# Covering an aromatic patch: one binder, changed step by step

What does the binder have to cover? The target is a DUF5050 domain-containing protein from Fonticella tunisiensis, and the chosen surface is made of strands and loops. It is rich in aromatic side chains, with a few charged and polar residues among them. The binder is a 72-residue minibinder.

Every structure and every outcome described here was computed by a structure prediction model; nothing was measured.

Target sequence: MLWTDCIDNQGYYIIYDLNTSEIKKYKSEFRYPGYARLSNNKIYSINFHDFSSWRTNELGVYDLSTGKYTRIKSEHINGFNVYKDTVCVKSNEDLLEIYKNENGEIHQVKNLTEISRIDSISFSHKGDLIVGRDALTPDSNAEIYLLDIKYIIKD

Starting binder sequence: SRLPPPKVFLDVVFQYLVRYIRRRLGDRPLSPAEARREVRRFIDEPLGGELSDEQAQAYVDYFFERYMREFG

Predicted starting complex, target first:
């Protein structure tokens, strides 16, 4: 079980180990880590130093095995999700950016501009990208796209 | 004047606001007056000094309404 907290002006990732009943706290470089997601022994989060500077938010990854933090994207982060080492980010104009974490090296592998006005992003348990768009008008329908990540990413 | 903060920012601030209230007062229901007072206290701490009175009041109104909607 993973959550985040700020205790005495220090941000933490907090993990409860169900097997040992142990709580482990890992210091964040940020006072306010949020939207934390655990994947492949790494914690991905949207991070704030303080709440007076919302324009300087940053998406990054904390590797539990090394203790190393790596920035993925600064500014204009409107949501994200992760599957294994693939990170899908909703950008400033609600477009998709896809990143890969290859042994601590972060690479943007796609900027998907063919689908706009993205409302939600998630992954299936098989790793398919699920993209939702709200209806534009009361007379139109919401849309759902199922995207094969391997097909849309080019080497 | 300030541009509207992104939803992601508002959601993260709200997460920490709820934790702040729980640490001070526990999980008990709050009256509207209590909730507004606690929201004001939280906004004044992390956001204080950087906000005009008008901006601070706008945050208080937004987070108070959201808190009452979810926990009122």
């Amino acid at each position: 079980m993973l959550w985040t907290d700020c205790i005495d002006n220090q941000g933490y990732y907090i993990i409860y180990d169900l097997n040992t009943s142990e709580i482990k706290k890992y210091k964040s470089e940020f006072r306010y880590p949020g939207y934390a997601r655990l994947s492949n022994n790494k914690i991905y989060s949207i991070n704030f130093h303080d709440f007076s500077s919302w324009r300087t938010n940053e998406l990054g990854v904390y590797d539990l095995s090394t203790g190393k933090y790596t920035r993925i994207k600064s500014e204009h982060i409107n949501g994200f999700n992760v599957y294994k080492d693939t990170v899908c980010v909703k950008s400033n104009e609600d477009l998709l950016e896809i990143y890969k974490n290859e042994n601590g090296e972060i690479h943007q592998v796609k900027n998907l501009t063919e689908i706009s006005r993205i409302d939600s992003i998630s992954f299936s348990h098989k790793g398919d990208l699920i993209v939702g768009r709200d209806a534009l008008t009361p007379d139109s329908n919401a849309e759902i796209y199922l995207l094969d990540i391997k097909y849309i990413i080019k080497d | 004047s300030r541009l509207p903060p992104p939803k992601v920012f508002l959601d993260v601030v709200f997460q920490y606001l709820v934790r702040y209230i729980r640490r001070r007062l526990g999980d008990r229901p709050l009256s509207p007056a209590e909730a507004r007072r606690e929201v004001r206290r939280f906004i004044d701490e992390p956001l204080g000094g950087e906000l005009s009175d008008e901006q601070a009041q706008a945050y208080v109104d937004y987070f108070f309404e959201r808190y009452m909607r979810e926990f009122g």

How does the starting binder sit on this surface? Its first helix does most of the work. Binder Phe9 packs against target Phe48, Phe51 and Trp54, while binder Val8 and Val12 cover nearby residues, including target Tyr35. Binder Tyr16 reaches target Thr4 and Pro33, and binder Arg23 forms a salt bridge with target Asp5. Binder prolines near the start of the chain lean on target Trp54, and a later loop adds Leu47 against target Phe51.

## Trial 1: P5Q and P46L

What if two loop prolines are replaced together, by P5Q and P46L? Binder Pro5 packs on target Trp54, while Pro46 only grazes target Tyr32.

The pair is a better predicted binder than the start and becomes the running best. Gln5 still packs on Trp54, and Leu46 now packs on target Tyr32 and Phe51. A likely reason is the added hydrophobic contact at position 46, though the two mutations are not tested apart.

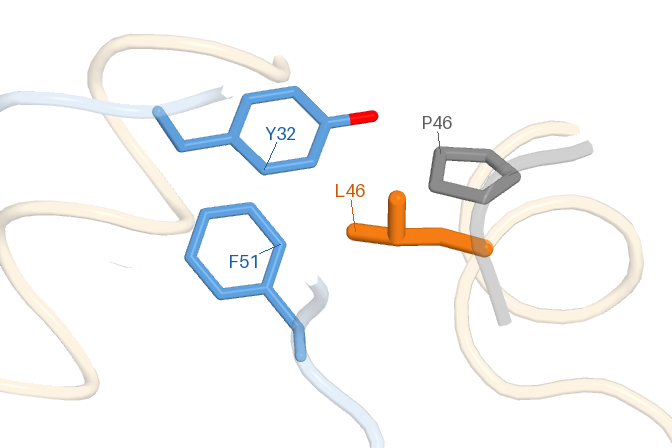
P46L in close-up, with the old side chain gray, the new one orange, and target Tyr32 and Phe51 blue. The close-ups each come from a single predicted structure, whose polar contacts are dashed; some don't hold up in repeat predictions, and the text doesn't count them.

## Trial 2: V13I and L46Y

Can the same region take larger side chains, with V13I and L46Y? Binder Val13 packs on target Phe51, and Leu46 on target Tyr32 and Phe51.

The modelled interface improves, and this design is the new running best. Ile13 keeps its contact with Phe51, but Tyr46 touches Tyr32, Phe51 and Ser52 only lightly. Nearby, binder Pro6 gains target Asn78, while binder Asp11 loses its hydrogen bond to target Tyr35. These mixed changes don't clearly explain the gain.

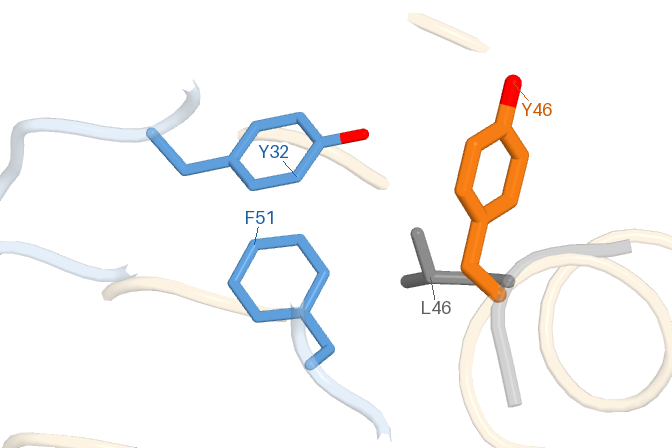
L46Y in close-up, with target Tyr32 and Phe51.

## Trial 3: S1R and Y16H

Would a different ring serve at position 16, with S1R made alongside Y16H? Binder Ser1 has no steady contact. Binder Tyr16 packs on target Asp5, Cys6, Tyr32, Pro33 and Phe51, and hydrogen-bonds to the backbone of Pro33.

The pair is computed to be strongly unfavorable, so the running best stays. His16 keeps the hydrogen bond but no longer packs on Pro33 or Phe51, and Arg1 finds no steady partner. The smaller, more polar ring may cover less of the hydrophobic surface.

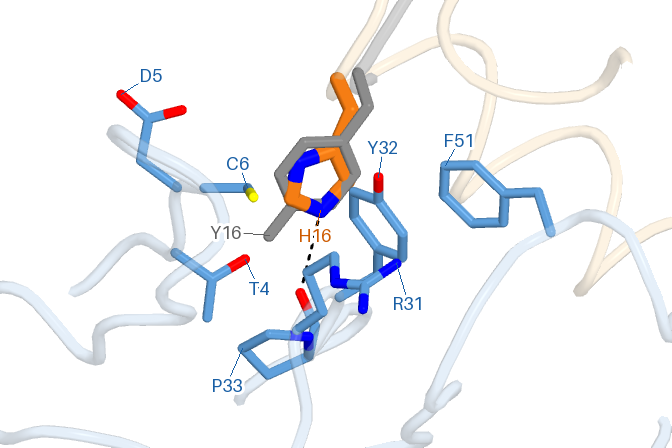
Y16H in close-up, with target residues including Asp5, Tyr32, Pro33 and Phe51.

## Trial 4: Y16S, Y46L and L47P

What if position 16 becomes small, with Y16S, while the loop changes through Y46L and L47P? Binder Tyr16 has the broad contacts just described, Tyr46 is a light touch, and Leu47 packs on target Phe51.

This combination is predicted to strengthen binding, and it takes over as the running best. Ser16 only brushes target Asp5, Cys6 and Tyr32, but Leu46 packs on Phe51 and Pro47 on target Asn9 and Arg31. The binder also shifts, bringing Val8 onto target Ile46 and Phe48. Those new contacts may offset what Tyr16 gave up; no single mutation can be credited.

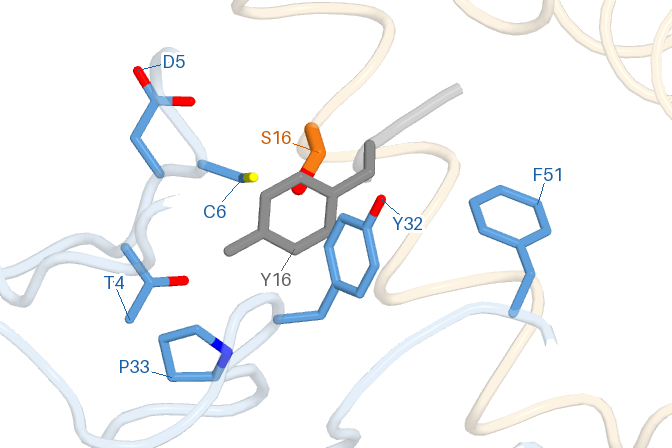
Y16S in close-up, with target residues including Thr4, Asp5, Tyr32 and Pro33.

## Trial 5: V8M, L46H and P47M

Do longer side chains at 8 and 47 help, combined with a histidine at 46? The mutations are V8M, L46H and P47M. Binder Val8 packs on target Tyr35, Ile46, Phe48 and Asn78, Leu46 on Phe51, and Pro47 on Asn9 and Arg31.

The modelled interface deteriorates sharply, and the running best is kept. Met8 loses Phe48, His46 makes only weak contacts, and Met47 moves to Phe51. Histidine's polarity may suit this hydrophobic spot less well than leucine does.

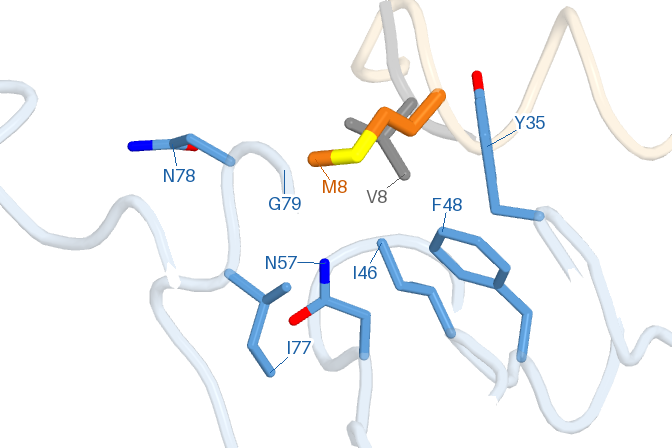
V8M in close-up, with target residues including Tyr35, Ile46, Phe48 and Asn78.

## Trial 6: F42H and L51Y

How much depends on binder Phe42, which scarcely meets target Phe51, and on Leu51, which packs on it? F42H and L51Y change both.

The result is a far poorer predicted binder, and the running best is unchanged. The model no longer places either new side chain with confidence, so there are no contacts to interpret. Since Phe42 touches the target so little, it may matter more to the binder's own packing.

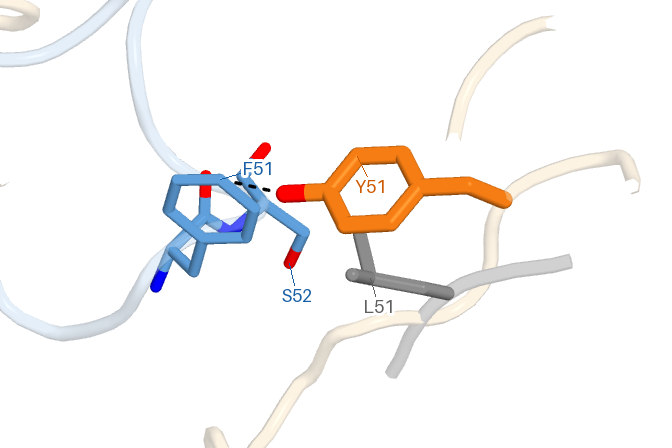
L51Y in close-up, with target Phe51 and Ser52.

## Trial 7: Q5N, R23N and E50D

Can three polar or charged residues be shortened at once, by Q5N, R23N and E50D? Binder Gln5 packs on target Trp54. Arg23 has a salt bridge with target Asp5 and a hydrogen bond to the backbone of Cys6. Glu50 has a salt bridge with target Arg31, despite lying near the like-charged Asp50.

Binding is predicted to weaken greatly, so nothing is carried forward. The new residues have no reliable placement. Asparagine has no charge with which to replace Arg23's salt bridge, which may contribute.

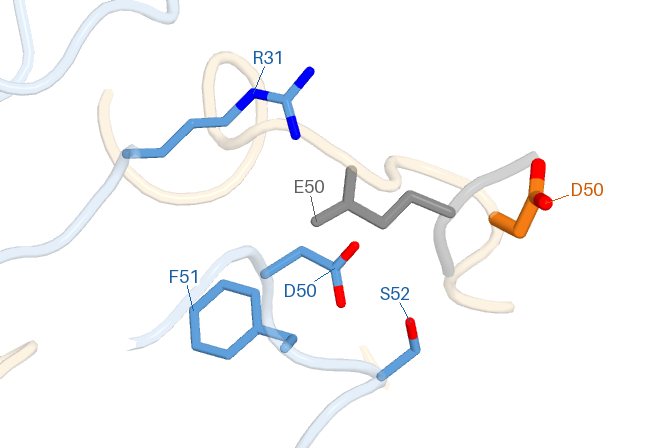
E50D in close-up, with target Arg31, Asp50, Phe51 and Ser52.

## Trial 8: F9H and I13M

What happens to the aromatic patch under F9H and I13M? Binder Phe9 packs on target Phe48, Phe51 and Trp54, and Ile13 on Tyr32 and Phe51.

The double change is computed to be highly unfavorable; the running best stands. His9 loses Phe51, and Met13 loses Tyr32. A more polar ring at position 9 is probably a weaker match for aromatic neighbors.

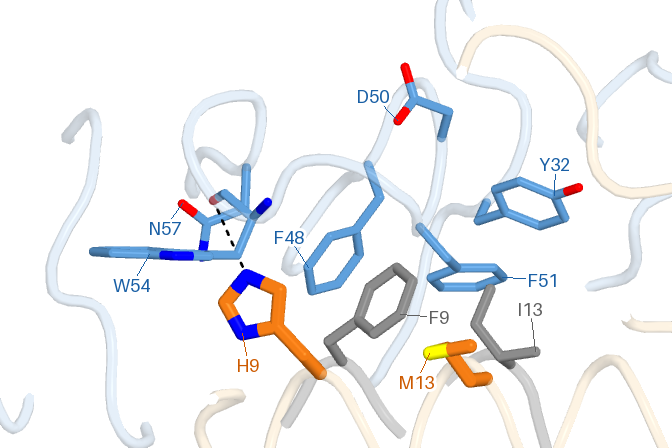
F9H and I13M in close-up, with target residues including Tyr32, Phe48, Phe51 and Trp54.

## Trial 9: P6L, D11I and L46M

Is more hydrophobic surface useful here, through P6L, D11I and L46M? Binder Pro6 packs on target Trp54, Asp11 packs on and hydrogen-bonds to Tyr35, and Leu46 packs on Phe51.

This is a much poorer predicted binder, and the running best remains. Leu6 keeps Trp54 and Met46 even adds Tyr32, but Ile11 cannot make the side-chain hydrogen bond to Tyr35. Binder Glu50 also loses its salt bridge with target Arg31. Lost polar pairing may outweigh the added packing.

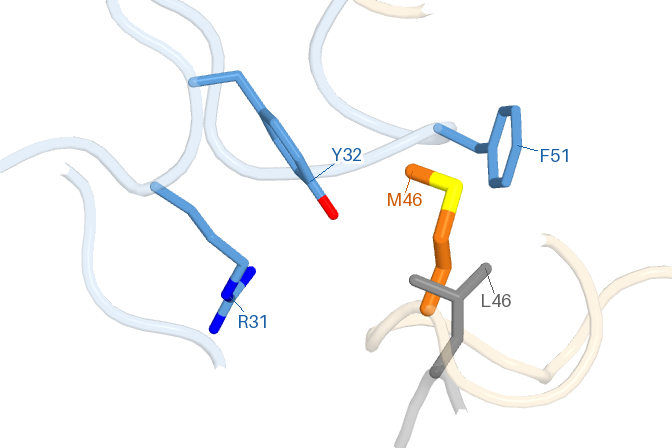
L46M in close-up, with target Arg31, Tyr32 and Phe51.

## Trial 10: I13V and E45N

Does position 13 need isoleucine, or will valine do, with E45N alongside I13V? Binder Ile13 packs on target Tyr32 and Phe51, and Glu45 only skims Asn9.

The modelled interface is far worse, so the mutations are dropped. Val13 keeps both contacts, and Asn45 makes a backbone hydrogen bond to Asn9. However, binder Val12 loses Phe48 and Pro47 loses Asn9. Valine's smaller size may leave the site less well filled, but the contacts hardly account for so large a drop.

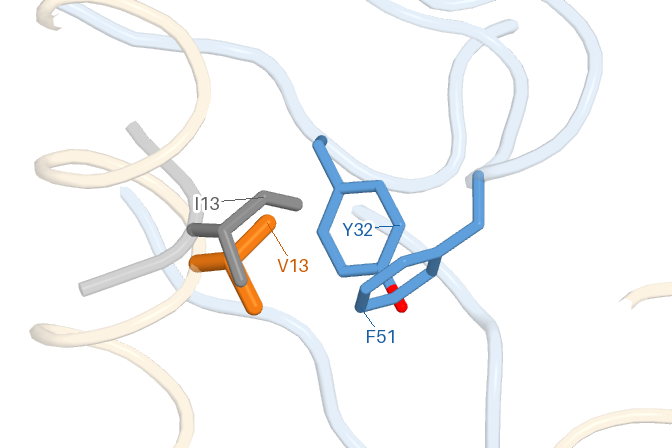
I13V in close-up, with target Tyr32 and Phe51.

## Trial 11: I13V and L46H

And if I13V comes with L46H instead? Binder Ile13 covers target Tyr32 and Phe51, and Leu46 packs on Phe51.

Again the prediction is strongly unfavorable, and the running best holds. Val13 retains its contacts, but His46 packs on target Asn9 rather than Phe51, and binder Pro47 loses both Asn9 and Arg31. The exchange of a hydrophobic contact for a polar neighbor may be part of the cost.

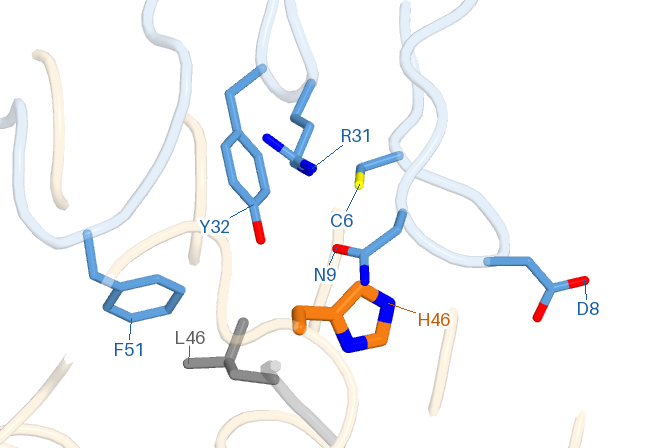
L46H in close-up, with target residues including Asn9, Arg31, Tyr32 and Phe51.

## Trial 12: V12S and F42L

Can the middle of the first helix be polar, as V12S makes it, with F42L in the second? Binder Val12 packs on target Tyr32, Gly34, Tyr35 and Phe48, whereas Phe42 barely meets Phe51.

The pair is predicted to weaken binding severely, leaving the running best in place. Neither new residue is confidently positioned. Serine is smaller and more polar than valine, so it probably suits these aromatic neighbors less.

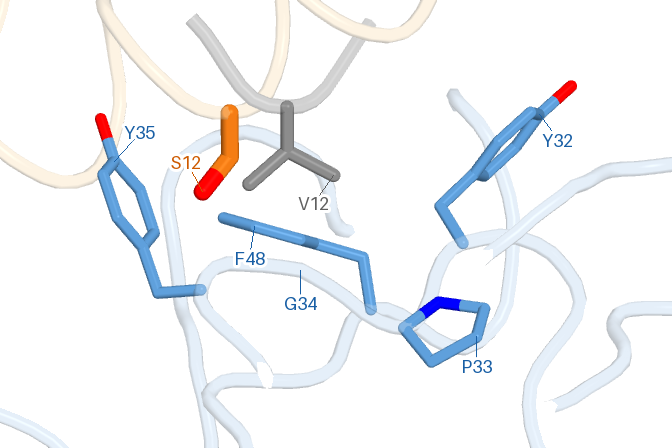
V12S in close-up, with target residues including Tyr32, Gly34, Tyr35 and Phe48.

## Trial 13: V8L, S16Y and E50N

What if tyrosine returns at position 16, with V8L and E50N beside it? Binder Val8 packs on target Tyr35, Ile46, Phe48 and Asn78, Ser16 makes only slight contacts, and Glu50 pairs with Arg31.

The design is a far poorer predicted binder and is set aside. Tyr16 does regain hydrogen bonds to target Thr4 and the backbone of Pro33. Yet Leu8 loses Ile46 and Phe48, and Asn50, being uncharged, cannot keep the salt bridge. These losses may outweigh the tyrosine's contacts.

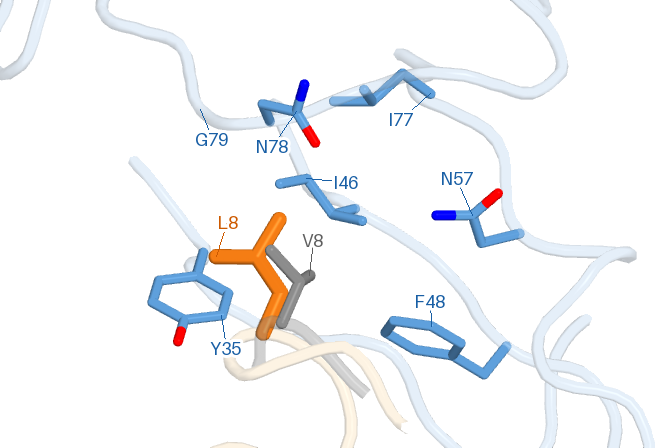
V8L in close-up, with target residues including Tyr35, Ile46, Phe48 and Asn78.

## Trial 14: R19G

What does a single mutation, R19G, do? Binder Arg19 packs on target Trp3 and Asp5 and hydrogen-bonds to the backbone of Thr4.

The change is computed to be favorable, and it sets a new running best. Gly19 hardly touches the target, but binder Arg22 now packs on Trp3, and the backbone of binder Tyr20 hydrogen-bonds to Asp5. Removing a bulky side chain may make room for these neighbors. Because the mutation is alone, the gain belongs to it.

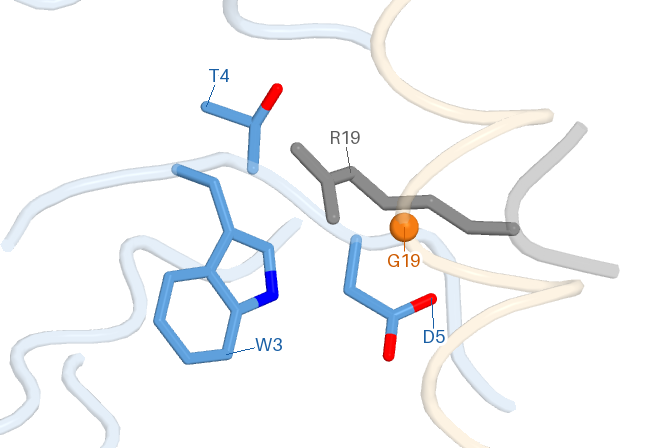
R19G in close-up, with target Trp3, Thr4 and Asp5.

## Trial 15: S16Y, R23Y and L51E

Does tyrosine at 16 fare differently now, with R23Y and L51E? Binder Ser16 touches its neighbors lightly, Arg23 holds target Asp5 by a salt bridge, and Leu51 packs on Phe51.

Binding is predicted to be much weaker, and the running best persists. Tyr16 regains its hydrogen bonds, but Tyr23 and Glu51 have no steady contacts, and the binder shifts. Loss of Arg23's charge is a plausible contributor.

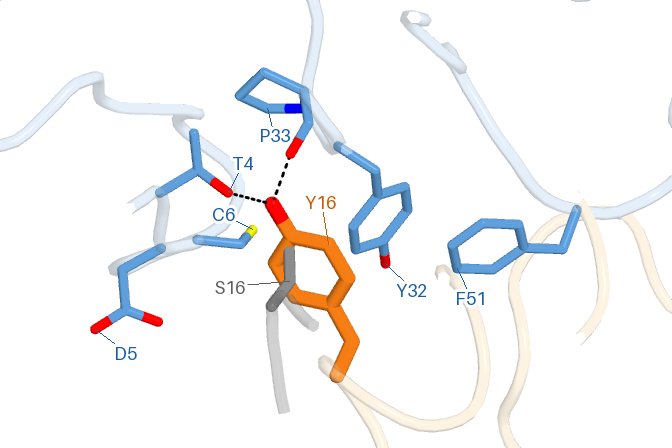
S16Y in close-up, with target residues including Thr4, Asp5, Tyr32 and Pro33.

## Trial 16: F9M, E50N and L51Y

Can a flexible hydrophobic side chain stand in for the aromatic one at position 9? F9M is made with E50N and L51Y. Binder Phe9 packs on target Phe48, Phe51 and Trp54, Glu50 pairs with Arg31, and Leu51 packs on Phe51.

The modelled interface deteriorates greatly, and the running best is retained. Met9 keeps all three contacts, but Asn50 has none that is steady and Tyr51 merely grazes Phe51. The missing charge at position 50 may matter here.

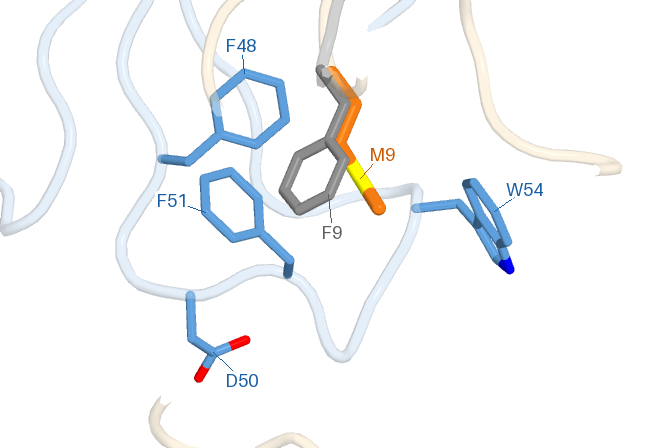
F9M in close-up, with target Phe48, Asp50, Phe51 and Trp54.

## Trial 17: V8R and I43A

What do a charge at 8 and a smaller residue at 43 do, through V8R and I43A? Binder Val8 packs on target Ile46, and Ile43 on Phe51.

The pair is computed to be very unfavorable, so the running best does not change. Neither new side chain is placed reliably. A charged arginine is likely a poor substitute for valine beside Ile46.

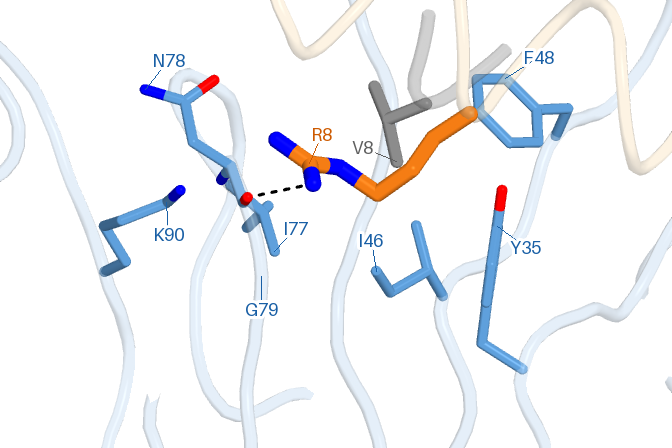
V8R in close-up, with target residues including Tyr35, Ile46, Phe48 and Asn78.

## Which design is the overall best?

It is the one reached with R19G, carrying P5Q, V13I, Y16S, R19G, P46L and L47P relative to the start. It is a far better predicted binder than the starting design.

Final binder sequence: SRLPQPKVFLDVIFQSLVGYIRRRLGDRPLSPAEARREVRRFIDELPGGELSDEQAQAYVDYFFERYMREFG

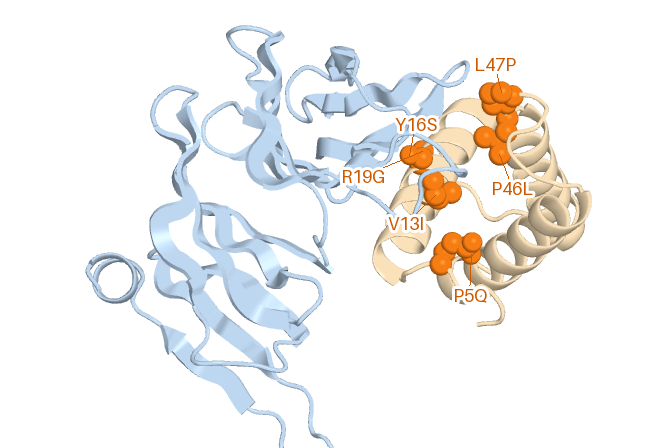
The whole final complex, target pale blue and binder pale orange, with the side chains that differ from the start as orange spheres.

## What does this target want from a binder?

The predictions favor a hydrophobic face on the first helix. Phe9, Val12 and Ile13 of the binder cover target Tyr32, Phe48, Phe51 and Trp54, while Val8 meets Ile46. Every replacement tried for Phe9, Val8 or Val12 fares much worse, as does changing Ile13 to valine or methionine, but always in company, so each residue's share is uncertain.

Around target Phe51, the predictions favor leucine at binder positions 46 and 51 and isoleucine at 43. Histidine at 46 appears only in failing combinations; tyrosine there is tolerated once, then replaced. Proline at 47, against target Asn9 and Arg31, belongs to the best design.

Charge seems useful where it has a partner: Arg23 with target Asp5, and Glu50 with target Arg31. Asp11 adds a hydrogen bond to Tyr35. Designs that lose these residues do much worse, though never through one mutation alone.

More contact is not always better. Glycine at 19 is the one clearly isolated gain, and serine at 16 sits in the best design although tyrosine touches more. The predictions advise against polar or charged residues on the hydrophobic face, unpaired charges, and judging a side chain by its contacts alone.